The target is primosomal replication protein N from Burkholderiales.

Target sequence: MNQVDLTACIAELSPLRYTPAGIPAINFILEHESEVLEAGISRQVKLTIKAVAFGTLAEQAVKLSLGKPFRFTGFLINARTSKGVVFHIQALHPTPQAEQVLNPI

Starting minibinder sequence: SSFRELQAEFARLFIKARAGGDVDLYELLALGAKIHRMAYDMGDSYALSEYHQYLEDVMEMIERRRNS

Folding the sequences together gives this model.
């Protein structure tokens, strides 16, 4: 099982482009911050990760606001041309904007 | 050819091309694009991701030959 569920803000969003197969594609830089409990100790977590989306999801993503949190689901894969991982997004979900970021429900 | 047979064919040619072998890179790109499109239409997210990266690699190989 390779499935990731991540709440993050979009720090950077590429222009929409098309692959040689004619499939829309978009690249993101996602930033995540949270506080987690690990072995009874509160720990600040910060993460910056590259992501990509295809198809109708890419077309939706080009319209998203930078700096607002969204929930992303997908999987991780190694980048072929660099050392690192890329988060391949399969779905994104409505922002807490309707629920207020300051009062998460 | 089945989706898996096309993938196997691409993999063989890609390895040969990366080693500097005699492969038509534009035909390799076309094969990779066909597989990438099939993966998208089938909802095979892993293959979609894999072939997105393969297509970028082949395009880079083409560019390197133009600049040499």
């Amino acid at each position: 099982m390779n499935q990731v569920d991540l709440t993050a803000c979009i720090a950077e969003l590429s222009p929409l482009r098309y692959t040689p197969a004619g499939i829309p594609a978009i690249n993101f830089i996602l930033e995540h911050e949270s506080e987690v409990l690990e072995a009874g100790i509160s720990r600040q977590v910060k993460l910056t990760i590259k992501a990509v989306a295809f198809g109708t999801l890419a077309e939706q993503a080009v319209k998203l606001s930078l700096g607002k949190p969204f929930r992303f689901t997908g999987f991780l894969i190694n980048a072929r041309t660099s050392k690192g991982v890329v988060f391949h997004i399969q779905a994104l979900h409505p922002t807490p904007q309707a629920e207020q970021v300051l009062n998460p429900i | 050819s089945s989706f898996r047979e096309l993938q196997a064919e691409f993999a063989r040619l890609f390895i040969k091309a990366r080693a500097g072998g005699d492969v038509d890179l534009y035909e390799l790109l076309a094969l990779g694009a066909k597989i990438h499109r099939m993966a998208y239409d089938m909802g095979d997210s892993y293959a979609l991701s894999e072939y997105h990266q393969y297509l970028e690699d082949v395009m880079e190989m083409i560019e390197r030959r133009r600049n040499s």

All structures and effects on binding described here are predicted by computation, and none is measured.

## Step 1: L29F

The binder mutation L29F is predicted to destabilize the complex. L29, on the binder's second helix, only grazes target P20. With the larger, stiffer phenylalanine there, the binder cannot be placed reliably on the target, so no new contacts are available to explain the loss. The starting design remains the incumbent, the best design so far.

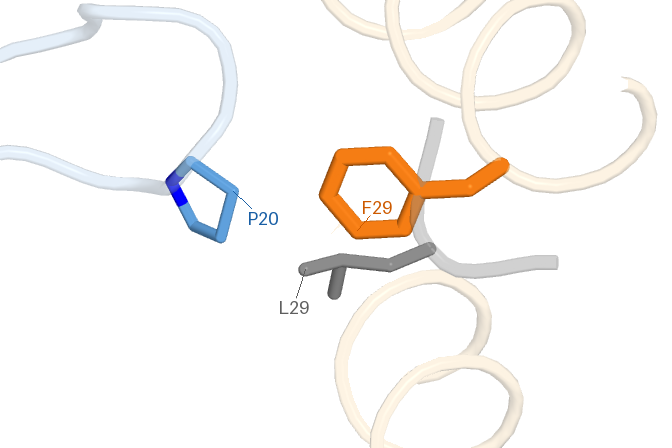
Binder mutation L29F beside target P20, with the old side chain in gray, the new one in orange and the target in blue. The close-ups each come from a single predicted structure, whose polar contacts are dashed; the discussion ignores those that don't recur across predictions.

## Step 2: Y40N and L55Y

Together, Y40N and L55Y are expected to hurt. Binder Y40 lies against target I23 and G55, while L55, on the binder's third helix, meets target P20. The variant has no dependable pose. Losing the aromatic cover over I23 is a plausible cost, but either mutation could be responsible.

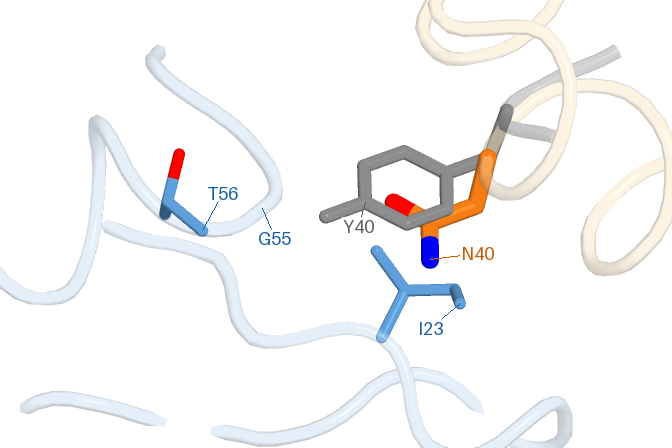
Y40N with target I23, G55 and T56.

## Step 3: R37I and E60S

The variant carrying R37I and E60S is a poorer predicted binder. In the incumbent, R37 rests on target I23 and E60 just reaches target T81. Both replacements are shorter and uncharged, but the mutant's placement is too uncertain to show whether reach or charge matters.

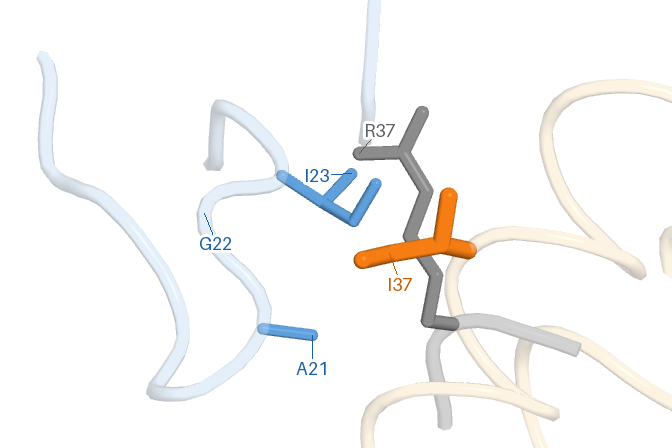
R37I near target A21, G22 and I23.

## Step 4: H52K

H52K is inferior by the score. Binder H52 sits against F54, on a target strand, and no convincing complex emerges with lysine in its place. A flat imidazole ring may suit this aromatic surface better than a flexible chain ending in a positive charge.

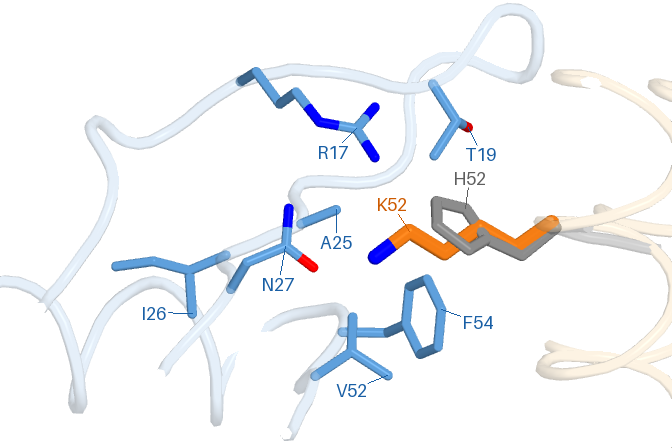
H52K, laid onto the incumbent's pose, with target residues including R17, T19, V52 and F54.

## Step 5: L48F

L48F is expected to hurt binding. Binder L48 also leans on target F54, and although phenylalanine could in principle pair with that ring, the modelled variant finds no settled position. The space may accommodate leucine more readily than a broad aromatic group.

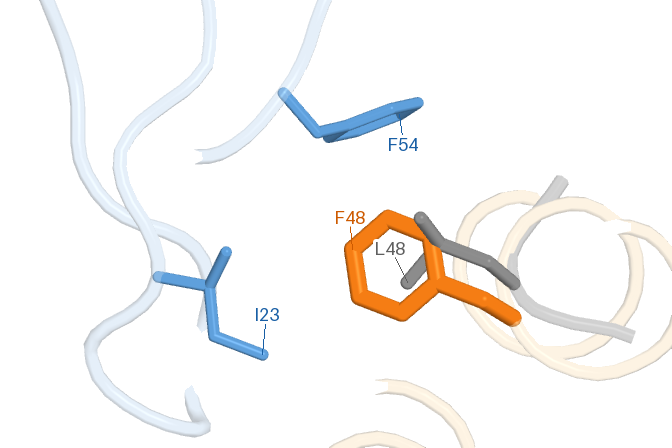
L48F beside target I23 and F54.

## Step 6: A33E and H36S

Combining A33E with H36S is predicted to destabilize the complex. Binder A33 fits against the target loop residues P20 and A21, and binder H36 covers target T19, A21 and I23. The new arrangement is unresolved. Glutamate may crowd a snug nonpolar site, or serine may be too short to replace histidine.

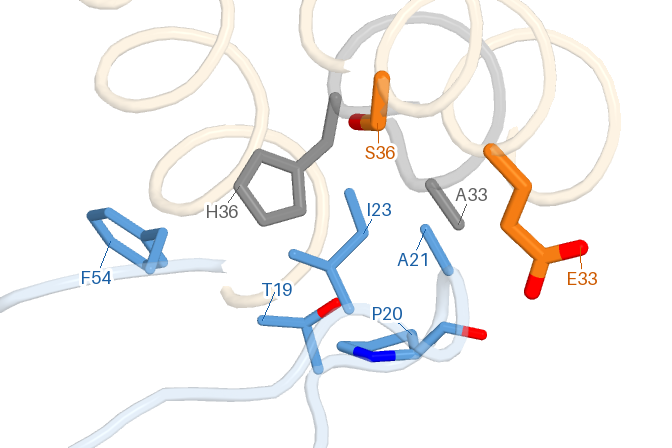
H36S and A33E with target T19, P20, A21, I23 and F54.

## Step 7: L55M

L55M leaves predicted binding about the same. Methionine contacts target P20 as leucine does, so a flexible, unbranched side chain seems to serve as well as a branched one. The mutation is not carried forward.

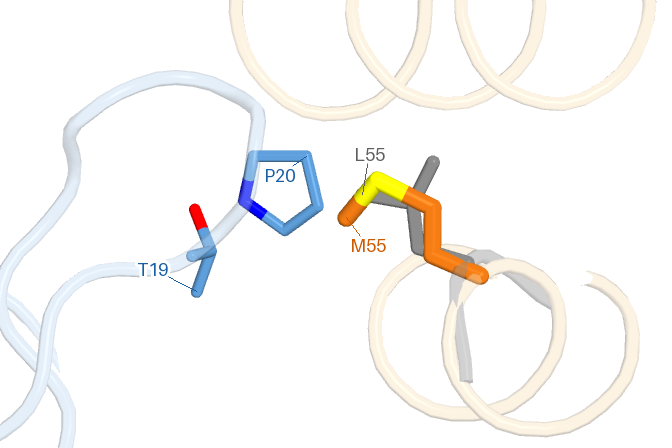
L55M next to target T19 and P20.

## Step 8: E50Q

E50Q is roughly level with the incumbent by the score. Binder E50 only brushes target R80, and glutamine makes no lasting contact with the target. The negative charge at this peripheral position apparently contributes little, and the incumbent stands.

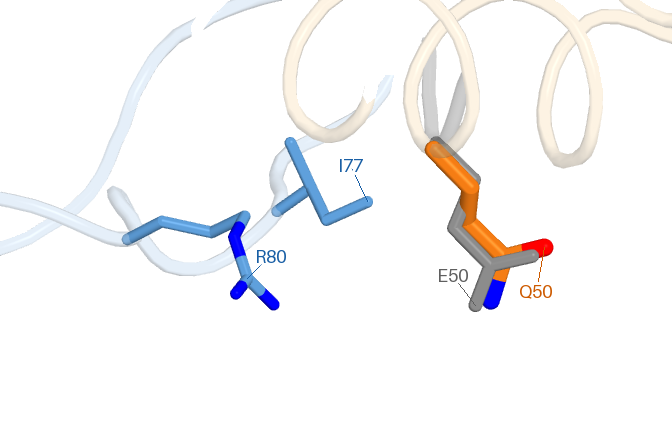
E50Q with target I77 and R80.

## Step 9: L55E

L55E is expected neither to help nor to hurt. Glutamate still lies against target P20, presumably through its methylene groups, and binder Y46 picks up a contact with target I77. Since leucine, methionine and glutamate fare alike, position 55 seems tolerant of polarity among side chains of similar length. The starting design is retained.

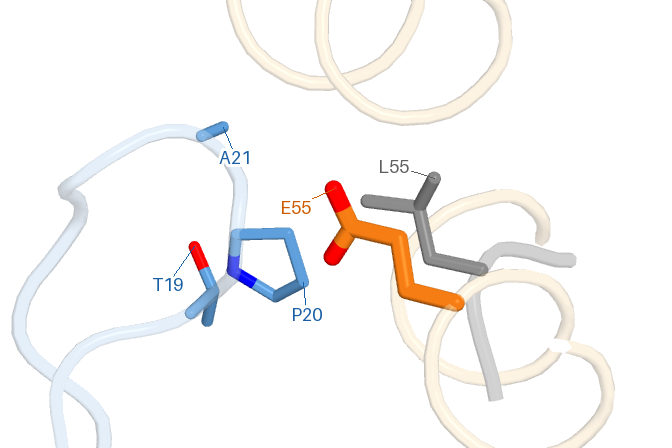
L55E near target T19, P20 and A21.

## Step 10: S49A

S49A is predicted to stabilize the complex and gives a new incumbent. Binder S49 sits against the target strand residues F75 and H88 and forms a hydrogen bond with H88. Alanine keeps both neighbours and gives up the bond. A likely reading is that the bond does not repay the cost of taking a hydroxyl out of water. Alanine also favors a helix more than serine does.

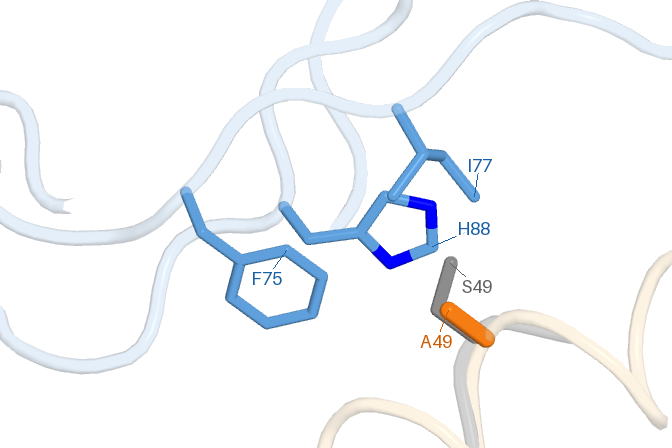
S49A with target F75, I77 and H88.

## Step 11: M59F

M59F, made on the S49A incumbent, gives a far poorer predicted binder. Binder M59 lies against target P20, whereas the phenylalanine variant has no trustworthy binding mode. Aromatic rings often stack well on proline, but this site may lack room for a rigid ring.

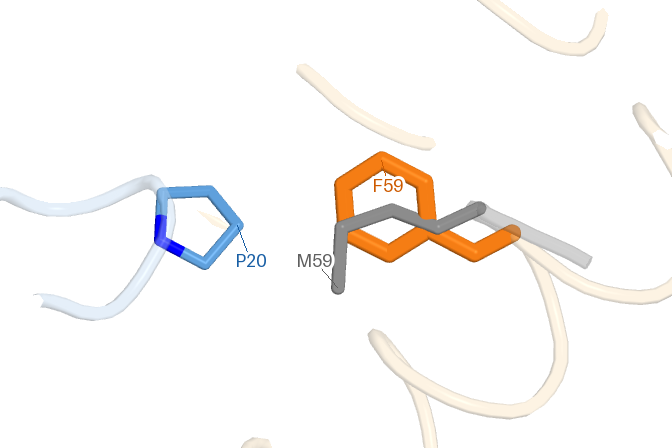
M59F beside target P20.

## Step 12: Q53E and Y54R

The pair Q53E and Y54R is inferior by the score. Binder Q53 forms hydrogen bonds to the backbone of target N78 and R80. Glutamate, which lacks the amide's donor group, loses these and only skims target A79, V86 and H88. At binder position 54, arginine contacts target R80 as tyrosine does, but brings positive charges close together. Both changes look unfavorable, though their shares cannot be separated.

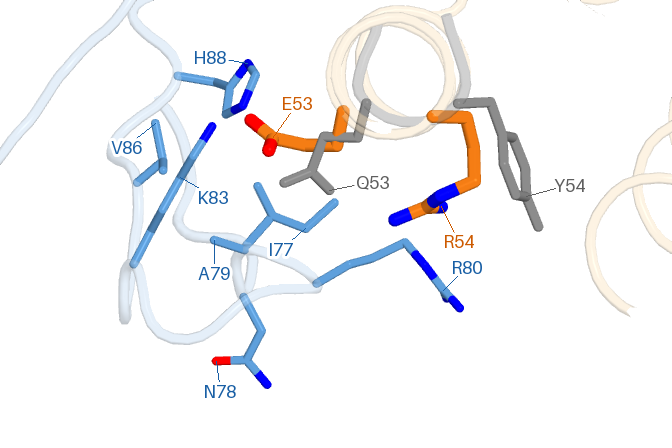
Q53E and Y54R among target residues including N78, A79, R80, V86 and H88.

## Step 13: L48W

L48W is predicted to destabilize the complex severely. Leucine's fit against target F54 gives way to a model in which the binder's position is in doubt. Taken with L48F, this suggests that position 48 has little room for aromatic bulk.

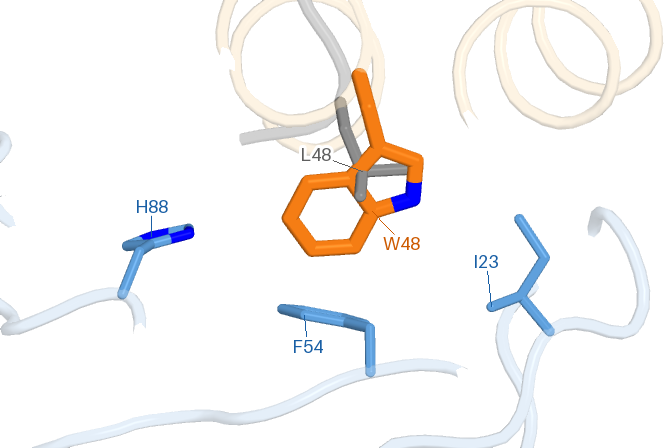
L48W with target I23, F54 and H88.

## Step 14: S45A and M59E

S45A with M59E is expected to help, and both join S49A in the incumbent. Binder A45 keeps serine's contact with target F75 but drops its hydrogen bond to target Q90. Binder E59 touches target P20 more lightly than methionine does, and binder H52 gains a hydrogen bond to target R17. The exchange of serine for alanine beside F75 echoes S49A, although the gain cannot be assigned to either mutation alone.

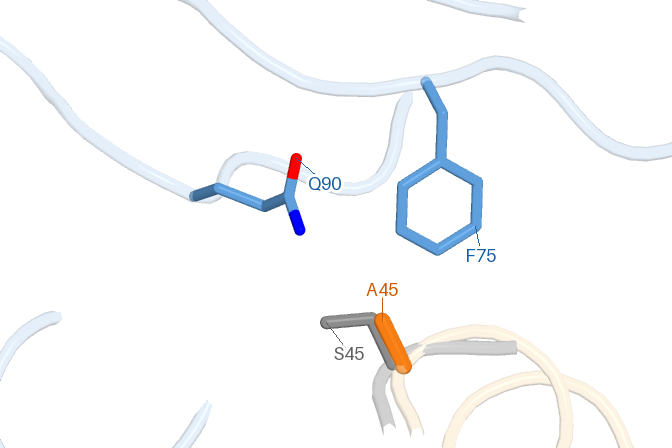
S45A near target F75 and Q90.

## Step 15: Y40W and A49W

Y40W and A49W together are markedly inferior by the score. Binder W40 keeps tyrosine's contacts with target I23 and G55 and adds F54. Binder W49 leaves target F75 and H88 for V52, I77 and V86, and bonds to the backbone of target N78. Meanwhile, the hydrogen bonds from binder Q53 to that backbone and from binder H52 to target R17 disappear. The added bulk appears to make new contacts at the expense of better ones.

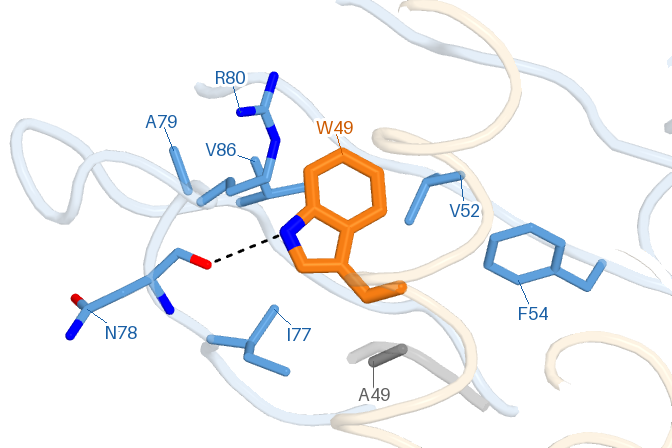
A49W among target residues including V52, F54, I77, N78 and V86.

## Step 16: H36Q

H36Q yields a better predicted binder and is carried forward. Histidine rests on target T19, A21 and I23, whereas glutamine forms a hydrogen bond with T19 while staying against A21 and I23. Its flexible amide may reach a geometry that the ring cannot. Changes around target R80 could also contribute: binder E56 gains a salt bridge to it, binder R18 no longer holds a like charge nearby, and binder Y54 loses its contact.

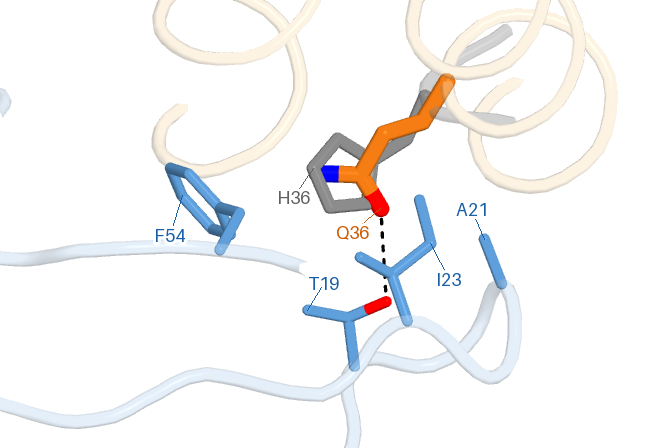
H36Q with target T19, A21, I23 and F54.

## Step 17: L29I and R37L

L29I combined with R37L is expected to hurt. In the incumbent, L29 now sits against target P20, and R37 forms hydrogen bonds to the backbone of target A21 and G22. Isoleucine scarcely reaches P20, and leucine, with no side-chain donor, merely grazes target A21 and I23. The salt bridge from binder E56 to target R80 also goes. As with R37I, a need for arginine is plausible but not isolated.

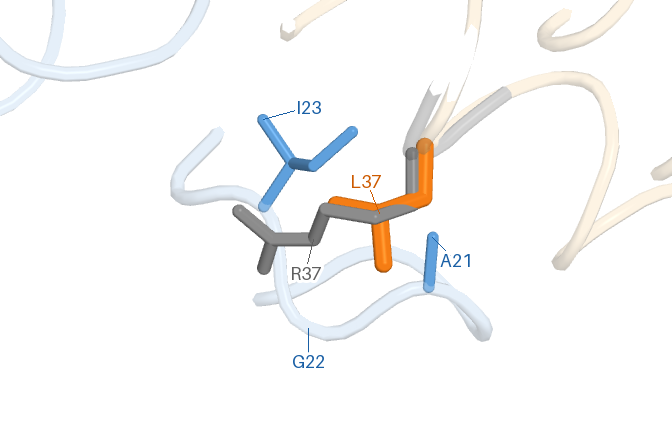
R37L beside target A21, G22 and I23.

## Step 18: R18Q and D57E

R18Q and D57E are jointly predicted to stabilize the complex, and both enter the incumbent. Binder E57 preserves aspartate's packing and salt bridge with target R80, and its longer chain also reaches target T81. On the binder's first helix, R18 has no steady target contact, while the neutral Q18 lightly touches R80. Binder Y54 regains its contact with R80, binder E56 loses its salt bridge, and binder Q53 comes away from target I77. Longer reach and less positive charge near R80 may each play a part.

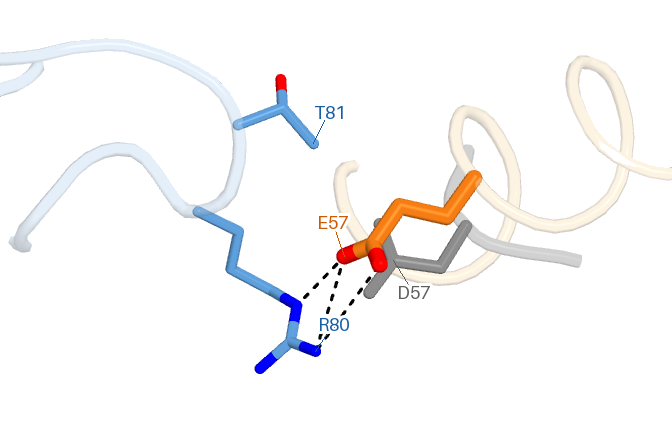
D57E with target R80 and T81.

## Step 19: A49V and Y54H

With A49V and Y54H, the design is a much poorer predicted binder, so the incumbent stays. Valine adds target F54 and I77 to alanine's contacts with F75 and H88, while histidine loses tyrosine's hold on target R80. The backbone of binder A45 gains a hydrogen bond to H88, but binder Y46 loses its bond to the backbone of target N2, and binder E57 leaves target T81. The β-branched valine may shift the helix, though the loss of tyrosine could matter as much.

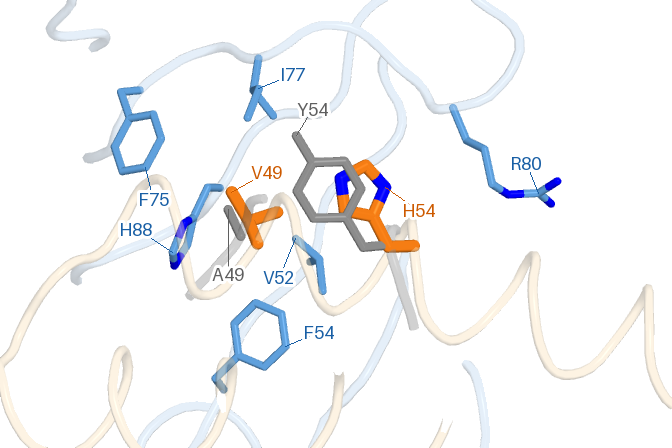
A49V and Y54H with target V52, F54, F75, I77, R80 and H88.

## The resulting design

The best design overall comes from step 18 and carries R18Q, H36Q, S45A, S49A, D57E and M59E. It is a far better predicted binder than the starting design, and its interface is modelled with confidence.

Final sequence: SSFRELQAEFARLFIKAQAGGDVDLYELLALGAKIQRMAYDMGDAYALAEYHQYLEEVEEMIERRRNS

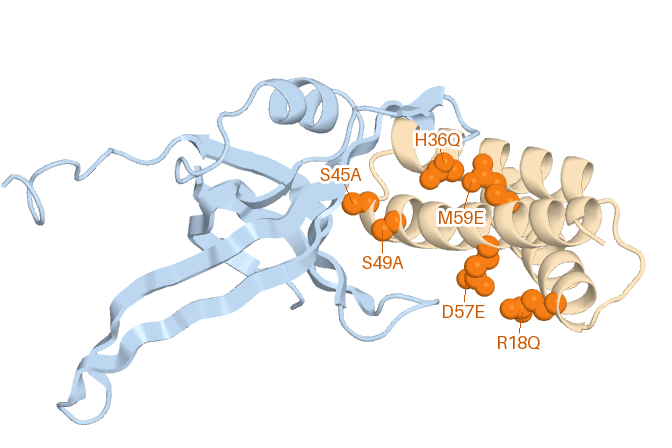
The whole final complex, with the target in pale blue, the binder in pale orange and the side chains that differ from the start as orange spheres.

## What the target wants from a binder

Against target F54, F75 and H88, the predictions favor a close fit by the binder's third helix: alanine at 49 and probably at 45, leucine at 48 and histidine at 52. Binder Y46 adds packing on F75 and hydrogen bonding to target N2.

Along target T19 to I23, they favor glutamine at binder position 36 to bond with T19, and apparently arginine at 37 to bond with the backbone. Binder L29, A33, Y40 and L55 supply the surrounding packing, with position 55 also accepting methionine or glutamate.

Around target R80, the preferred combination is an amide at binder position 53 for backbone hydrogen bonds, tyrosine at 54, glutamate at 57 for the salt bridge, and a neutral residue at 18. This evidence comes from paired mutations.

The predictions disfavor aromatic bulk at binder positions 29, 48 and 59, and lysine at 52. With less certainty, they also argue against enlarging A49, making position 37 aliphatic, or placing positive charge beside target R80. Extra contacts alone do not make a better predicted binder, particularly when they displace existing hydrogen bonds to the target's backbone.